Student: The binder covers a largely helical surface, rich in aromatic side chains, on an AraC family helix-turn-helix protein from Listeria aquatica.

The target is MQVTDLQIKTIASNVGFRSFPSFNRQFKQLYKETPKEYHKKASKKAEPTLAFQIYMYMTENFKLDLSLSSLEKVFFTSRKNIEQALQTTFQMNARELATFIKISYTKSFIQTTSLSFSQISDLAGFTSVRSFNRAFLGEVGMTPREYKKSLPE

The starting minibinder is MNKKLRKRLKSLLKLVFPDPEEVDSKVDWFEEKFEKLANGKPTREDMEEFQDMFIILKFLMKLEEAKQ

Modelled complex:
């Protein structure tokens, strides 16, 4: 068992998870001197790739609309450029990356809270428990209930 | 990853790891994953490991705020 898994459960129980968007913004301030979040020169060596910029945007804003249309507006670039960047770096399209990120948060919620799967689905920005269950099975290879049972005590 | 971020990571990880060598090892590990995602070609496993640590760090920032 990784020490972080046990310590995450302890930390989450003590502080709660109601403020994920606020917490994400505070963490983002630690990256202020790294990539500018939008409209940056893509070729600077000190700047992360477009793919990573999209990745960080999605992980900071996973409850927002992460459609290609929204990403085009956020990054002022074409959906073709977005999909090419994500395919080159992550071998994923935008929907797959967004799903990966949302499911990673739900795994953490299962490990660290006593919330119902319906509540976890809602916190992660899924439109329904059914869509959450389907996405979780696809990304993790087991149901949320099976995953919870597989966790060490 | 910049020097401010590295220093902040150490501060956060000291909240749960009393051994300074373990803290340094975890910071080095996270920096490796961060650079791979930011500038390399991460595997699915690299992405999962980065995401797990990133979420942990979010939780530690919240805990630090609660202690203030």
């Amino acid at each position: 068992m990784q020490v972080t898994d046990l310590q995450i459960k302890t930390i989450a129980s003590n502080v709660g998870f109601r403020s994920f968007p606020s917490f994400n913004r505070q963490f983002k301030q630690l990256y202020k001197e790294t990539p500018k979040e939008y409209h940056k020169k893509a070729s600077k060596k000190a700047e992360p790739t477009l793919a990573f910029q999209i990745y960080m945007y999605m992980t900071e804003n996973f409850k927002l609309d992460l459609s290609l249309s929204s990403l085009e507006k956020v990054f002022f670039t074409s959906r073709k450029n977005i999909e090419q960047a994500l395919q080159t770096t992550f071998q994923m399209n935008a929907r797959e990356l967004a799903t990966f990120i949302k499911i990673s948060y739900t795994k953490s919620f299962i490990q660290t809270t006593s919330l119902s799967f319906s509540q976890i689905s809602d916190l992660a920005g899924f439109t329904s428990v059914r869509s959450f269950n389907r996405a979780f099975l696809g990304e993790v290879g087991m149901t949320p209930r099976e995953y919870k049972k597989s966790l060490p005590e | 990853m910049n020097k401010k971020l590295r220093k902040r990571l150490k501060s956060l990880l000291k909240l749960v790891f009393p051994d300074p060598e373990e803290v340094d090892s975890k910071v080095d590990w996270f920096e490796e994953k961060f650079e791979k995602l930011a500038n390399g070609k991460p595997t699915r496993e690299d992405m999962e490991e980065f995401q797990d640590m990133f979420i942990i760090l979010k939780f530690l920032m919240k805990l630090e705020e609660a202690k203030q």

Tutor: Every structure and outcome here is computed, and none is measured. Each step edits the binder and is compared with the incumbent, the best design so far.

Student: What comes of Gly40 to Leu with Leu57 to Phe?

Tutor: A predicted loss. Loop position 40 only grazes target Thr89 either way, while Phe57 gives up leucine's faint contact with target Phe23 and Phe27. The binder shifts, losing the backbone hydrogen bond between its Ala38 and target Thr49.

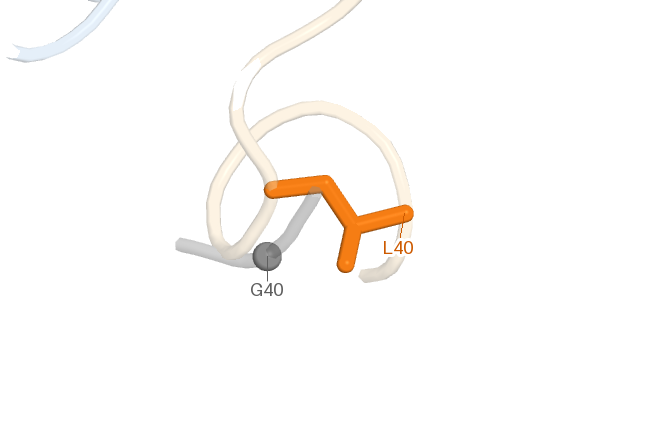
Gly40 to Leu, the old binder overlaid on the new pose, with old side chains gray, new ones orange and target residues blue, though none is close enough to appear. These views use one predicted model apiece and draw its polar contacts as dashes; some don't hold up in repeat predictions, and the text doesn't count them.

Student: And Glu48 to Leu with Gln51 to Met?

Tutor: Predicted binding is much weaker, with no reliable placement of the binder. Both sit in helix 3, where Glu48 lay against target Phe100 and Gln51 hydrogen-bonded to target Tyr55, Thr59 and Ser104. Either edit could be responsible.

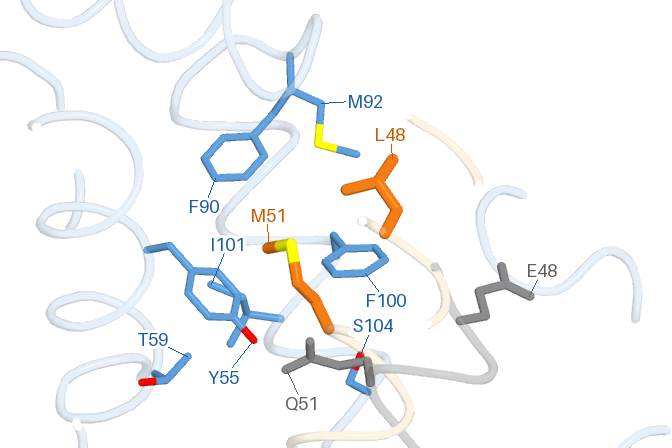
Glu48 to Leu and Gln51 to Met, with target Tyr55, Thr59, Phe100 and Ser104.

Student: What about Gln51 to Met with Phe54 to Tyr?

Tutor: That is predicted to be advantageous and becomes the incumbent. Met51 trades hydrogen bonds for packing against target Tyr55, Thr59, Phe100, Ser104 and Tyr105, a plausible home for a flexible nonpolar chain. Tyr54 keeps phenylalanine's contacts with target Phe27, Met56 and Thr59. Since Met51 can be accommodated, suspicion for the previous loss falls on Leu48.

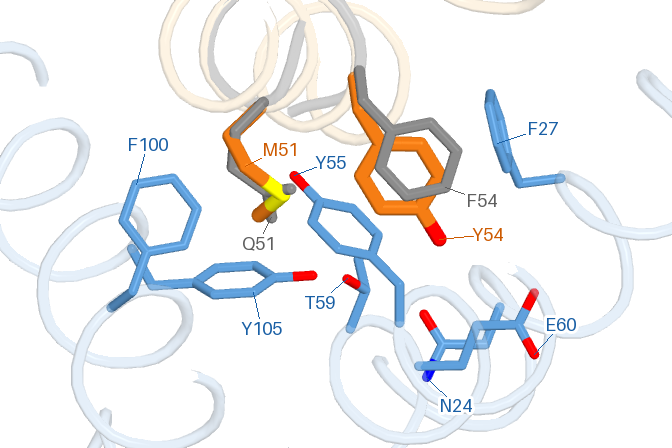
Gln51 to Met and Phe54 to Tyr, with target Phe27, Tyr55, Thr59 and Tyr105.

Student: Leu5 to Phe with Phe50 to Arg?

Tutor: A large predicted loss, leaving the binder's position uncertain. Leu5 in helix 1 touched target Leu30 and Tyr31, and Phe50 in helix 3 touched target Tyr55 and Met56. Extra bulk at the former or a buried charge at the latter could disrupt that packing.

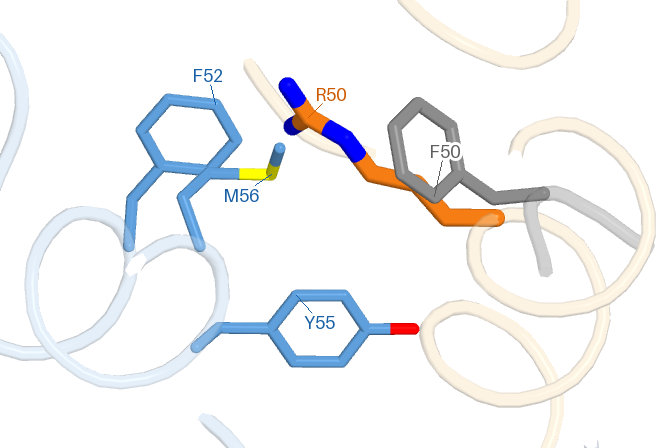
Phe50 to Arg, overlaid on the earlier pose, with target Phe52, Tyr55 and Met56.

Student: How about Ile56 to Leu with Phe59 to Arg?

Tutor: It is predicted to be tolerated, without displacing the incumbent. Ile56 had no stable partner, and Leu56 just brushes target Ile8. As the pose moves, position 59 exchanges target Ile8, Phe17 and Phe109 for Ala12, so its ring seems dispensable.

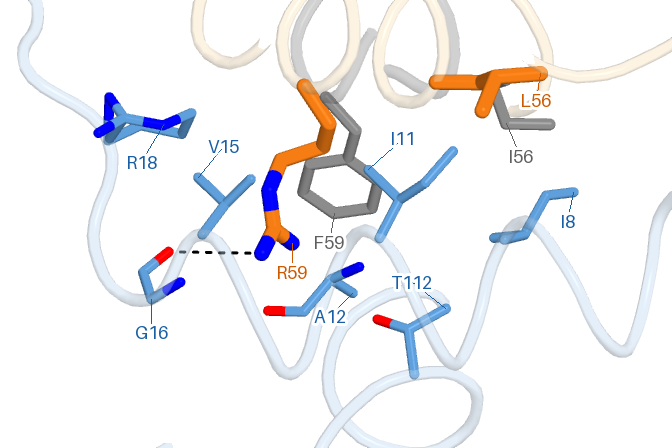
Ile56 to Leu and Phe59 to Arg, with target Ile8 and Ala12.

Student: Pro42 to Phe with Leu57 to Ala?

Tutor: This is expected to hurt badly, and no dependable pose emerges. Pro42, in the loop before helix 3, rested on target Thr89 and Phe90, and its rigidity may shape that loop. Leu57 only skimmed target Phe23, though it might support the binder's own fold.

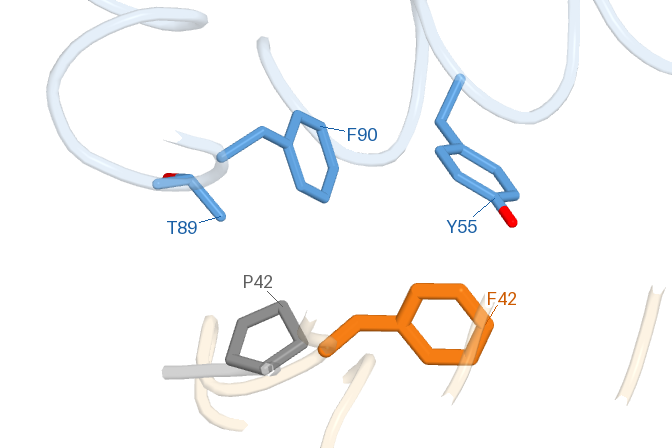
Pro42 to Phe, overlaid on the earlier pose, with target Thr89 and Phe90.

Student: Phe34 to Val with Glu65 to Thr?

Tutor: Predicted binding is about unchanged, so the incumbent stays. The binder shifts, position 34 in helix 2 leaves target Tyr31 and Phe52, and position 65 loses marginal contact with target Ser22 and Gln26. The contacts don't explain why removing the ring costs so little.

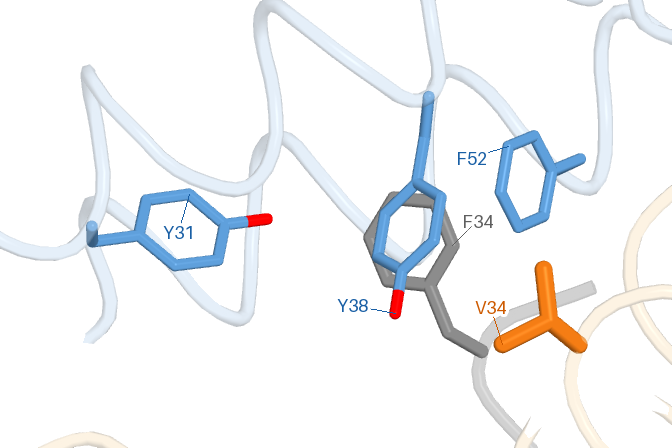
Phe34 to Val, with target Tyr31 and Phe52.

Student: Arg8 to Lys with Lys58 to Arg?

Tutor: The prediction is neutral, and neither is kept. Both preserve the positive charge. Despite a shifted pose, Arg58 repeats lysine's packing on target Phe20 and Phe23 and its hydrogen bond to target Tyr105. Position 8 leaves target Leu30 and grazes Gln26.

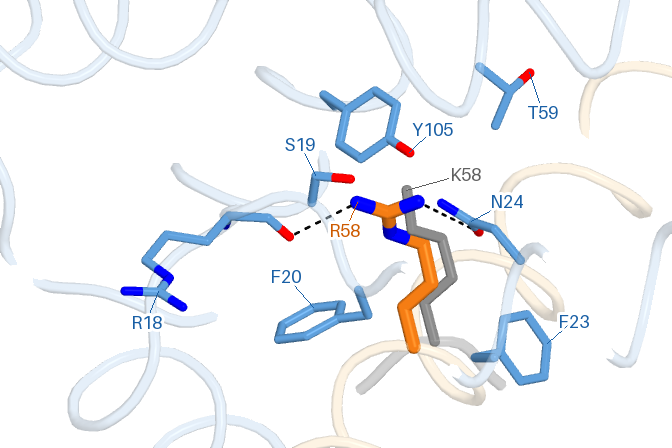
Lys58 to Arg, with target Phe20, Phe23 and Tyr105.

Student: What of Pro18 to Asp, Met61 to Ala and Lys62 to Ala?

Tutor: A predicted gain, and all are carried forward. Loop position 18 has no lasting target contact either way. Ala61 keeps target Phe23 but releases Gln26, while Ala62 keeps target Val15 and adds Phe20. Smaller side chains may let the end of helix 3 settle closer, though no edit can claim sole credit.

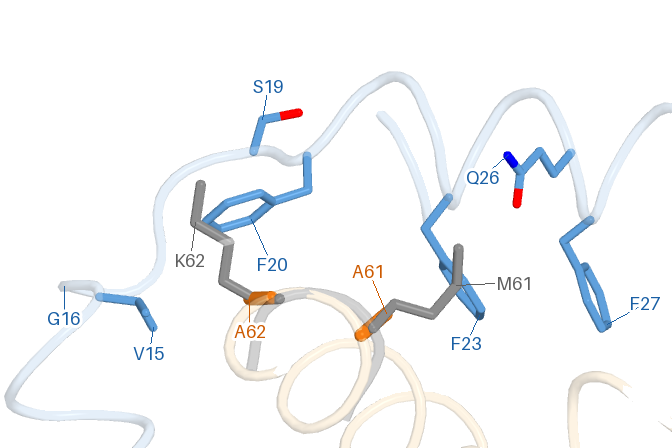
Met61 to Ala and Lys62 to Ala, with target Val15, Phe20, Phe23 and Gln26.

Student: Asn39 to Tyr with Phe59 to Lys?

Tutor: Predicted binding is stronger, making this the incumbent. Asn39 in helix 2 had no steady partner, whereas Tyr39 lies against the target loop at Lys45, Glu47 and Pro48. Phe59 touched target Phe109; Lys59 packs against target Ala12 and Phe20 and hydrogen-bonds to Ser108 and Thr112. A carbon chain with a polar tip seems to suit that mixed surface.

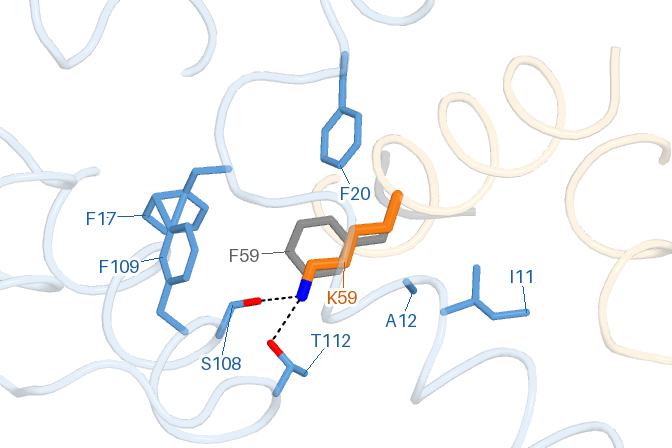
Phe59 to Lys, with target Ala12, Phe20, Ser108 and Thr112.

Student: Leu37 to Phe with Met47 to Leu?

Tutor: That is predicted to be severely damaging. Phe37 keeps target Phe52 and Tyr55 and adds Phe90. Leu47 retains target Phe90 and Phe100 but loses Met92 and Tyr55, including a hydrogen bond from its backbone. Binder Phe50 also loses packing, so a larger ring and a branched chain may fit this aromatic cluster poorly.

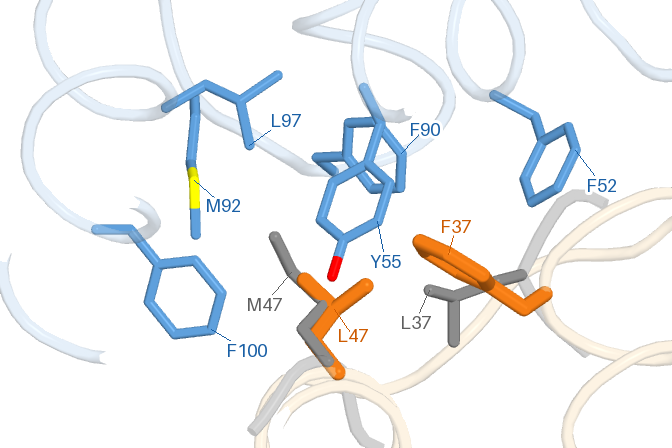
Leu37 to Phe and Met47 to Leu, with target Phe52, Tyr55, Phe90, Met92 and Phe100.

Student: Arg8 to Ala with Tyr54 to Glu?

Tutor: Weaker binding is predicted. Ala8 loses arginine's hydrogen bond to target Gln26. In the incumbent, Tyr54 packs against target Phe23, Phe27, Met56 and Thr59 and hydrogen-bonds to Asn24. Glu54 keeps only Phe27, adding a hydrogen bond to target Tyr55 in a shifted pose. A carboxylate probably suits this nonpolar patch poorly.

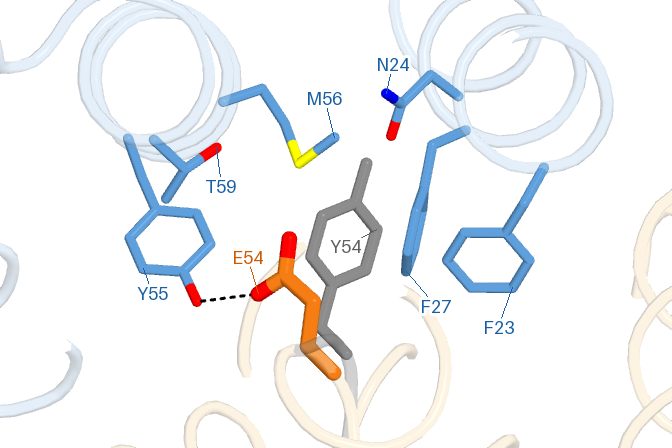
Arg8 to Ala is not shown; Tyr54 to Glu appears with target Phe23, Asn24, Phe27 and Tyr55.

Student: Phe17 to Asn with Pro42 to Gln?

Tutor: The pair is expected to hurt. Neither residue at loop position 17 holds a target contact. Gln42 still touches target Phe90 and hydrogen-bonds to the backbone of Thr89, but binder Leu12 and Phe50 lose packing. Proline's shape may matter more than that bond.

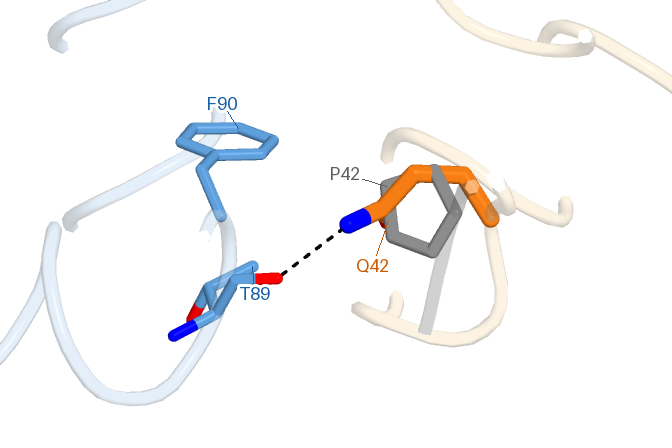
Pro42 to Gln, with target Thr89 and Phe90.

Student: Pro42 to Lys with Ala62 to Met?

Tutor: The predicted loss is large. Lys42 keeps proline's partners, and Met62 adds target Val15 and Arg18 to Phe20. Yet binder Ala38 loses its backbone hydrogen bond to target Thr49. A looser loop or a crowded helix end could be the cause.

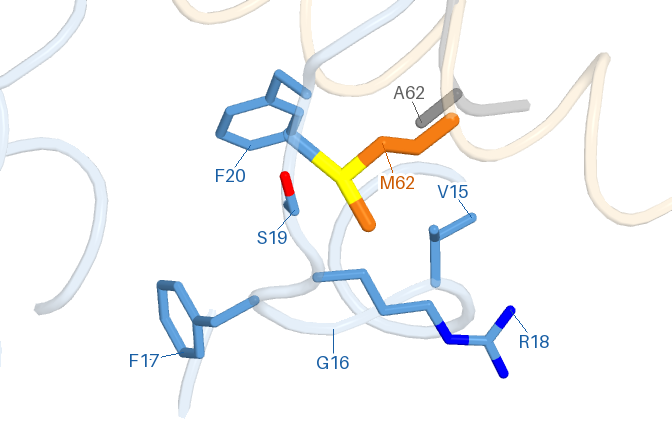
Ala62 to Met, with target Val15, Arg18 and Phe20.

Student: Lys4 to Arg, Tyr39 to Glu and Ala62 to Gly?

Tutor: Together they are predicted to be damaging. Arg4 keeps target Leu30 and gains a salt bridge to Glu33. However, Glu39 abandons the target loop that tyrosine covered, and Gly62 leaves target Phe20, barely reaching Val15 and Arg18. Glycine may also destabilize the helix.

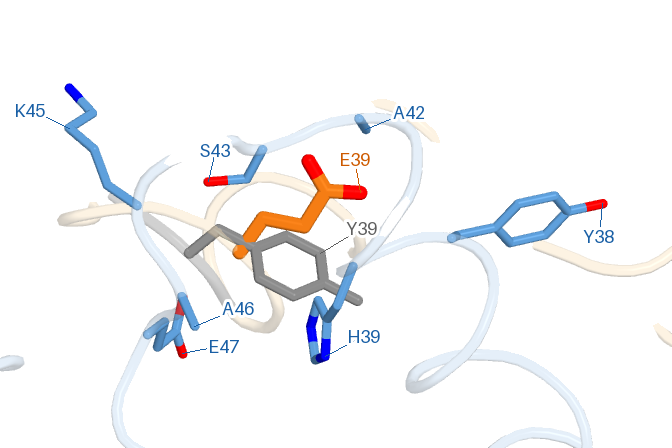
Tyr39 to Glu, with target Lys45, Ala46 and Glu47.

Student: Leu12 to Gln with Lys59 to Arg?

Tutor: Predicted binding weakens. Position 12 in helix 1 moves from target Phe23 to Phe17 as the pose shifts. Arg59 still hydrogen-bonds to target Ser108 and Thr112 but swaps Ala12 and Phe20 for Phe109. Arginine was tolerated here earlier, though against phenylalanine, so the loss could reflect either polar Gln12 or lysine's better fit.

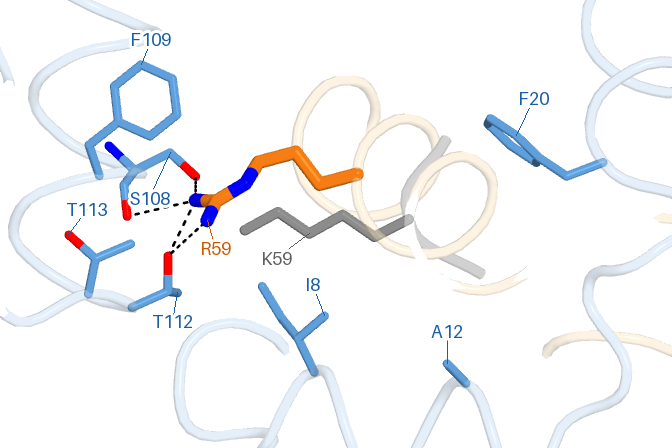
Lys59 to Arg, with target Ala12, Phe20, Ser108, Phe109 and Thr112.

Student: Which design comes out best?

Tutor: The incumbent carrying Asp18, Tyr39, Met51, Tyr54, Lys59, Ala61 and Ala62, with a confidently modelled interface and a large predicted gain over the start.

Its sequence is MNKKLRKRLKSLLKLVFDDPEEVDSKVDWFEEKFEKLAYGKPTREDMEEFMDMYIILKKLAALEEAKQ

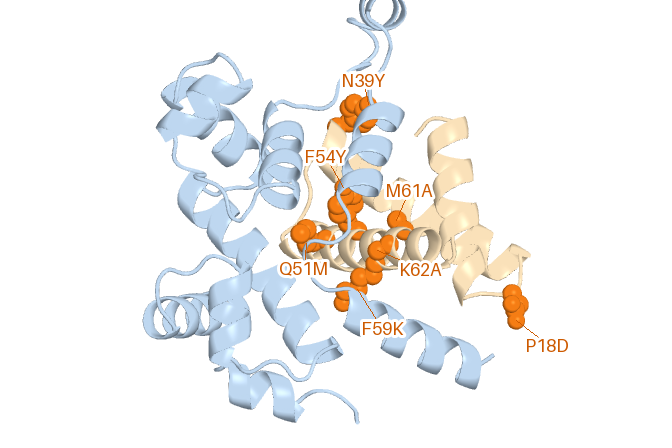
The final complex, with the target pale blue, the binder pale orange and side chains that differ from the start as orange spheres.

Student: What does this target want from a binder?

Tutor: With edits always grouped, single preferences remain inferences. The predictions favor nonpolar packing along binder helix 3: Met47 and Met51 around target Tyr55, and aromatic rings at 50 and 54 against target Phe27 and Met56. They favor long, positive side chains at binder 58 and 59, reaching target Tyr105, Ser108 and Thr112, with lysine preferred at 59, and alanines at 61 and 62 beside target Phe23 and Phe20.

Elsewhere on the binder, they favor leucines at 5, 12 and 37, Tyr39 against the target loop and Pro42 on target Phe90. They argue against charge at 50 or 54, added bulk at 5, 37 or 62, glycine at 62, and replacing Pro42, Glu48 or Leu57.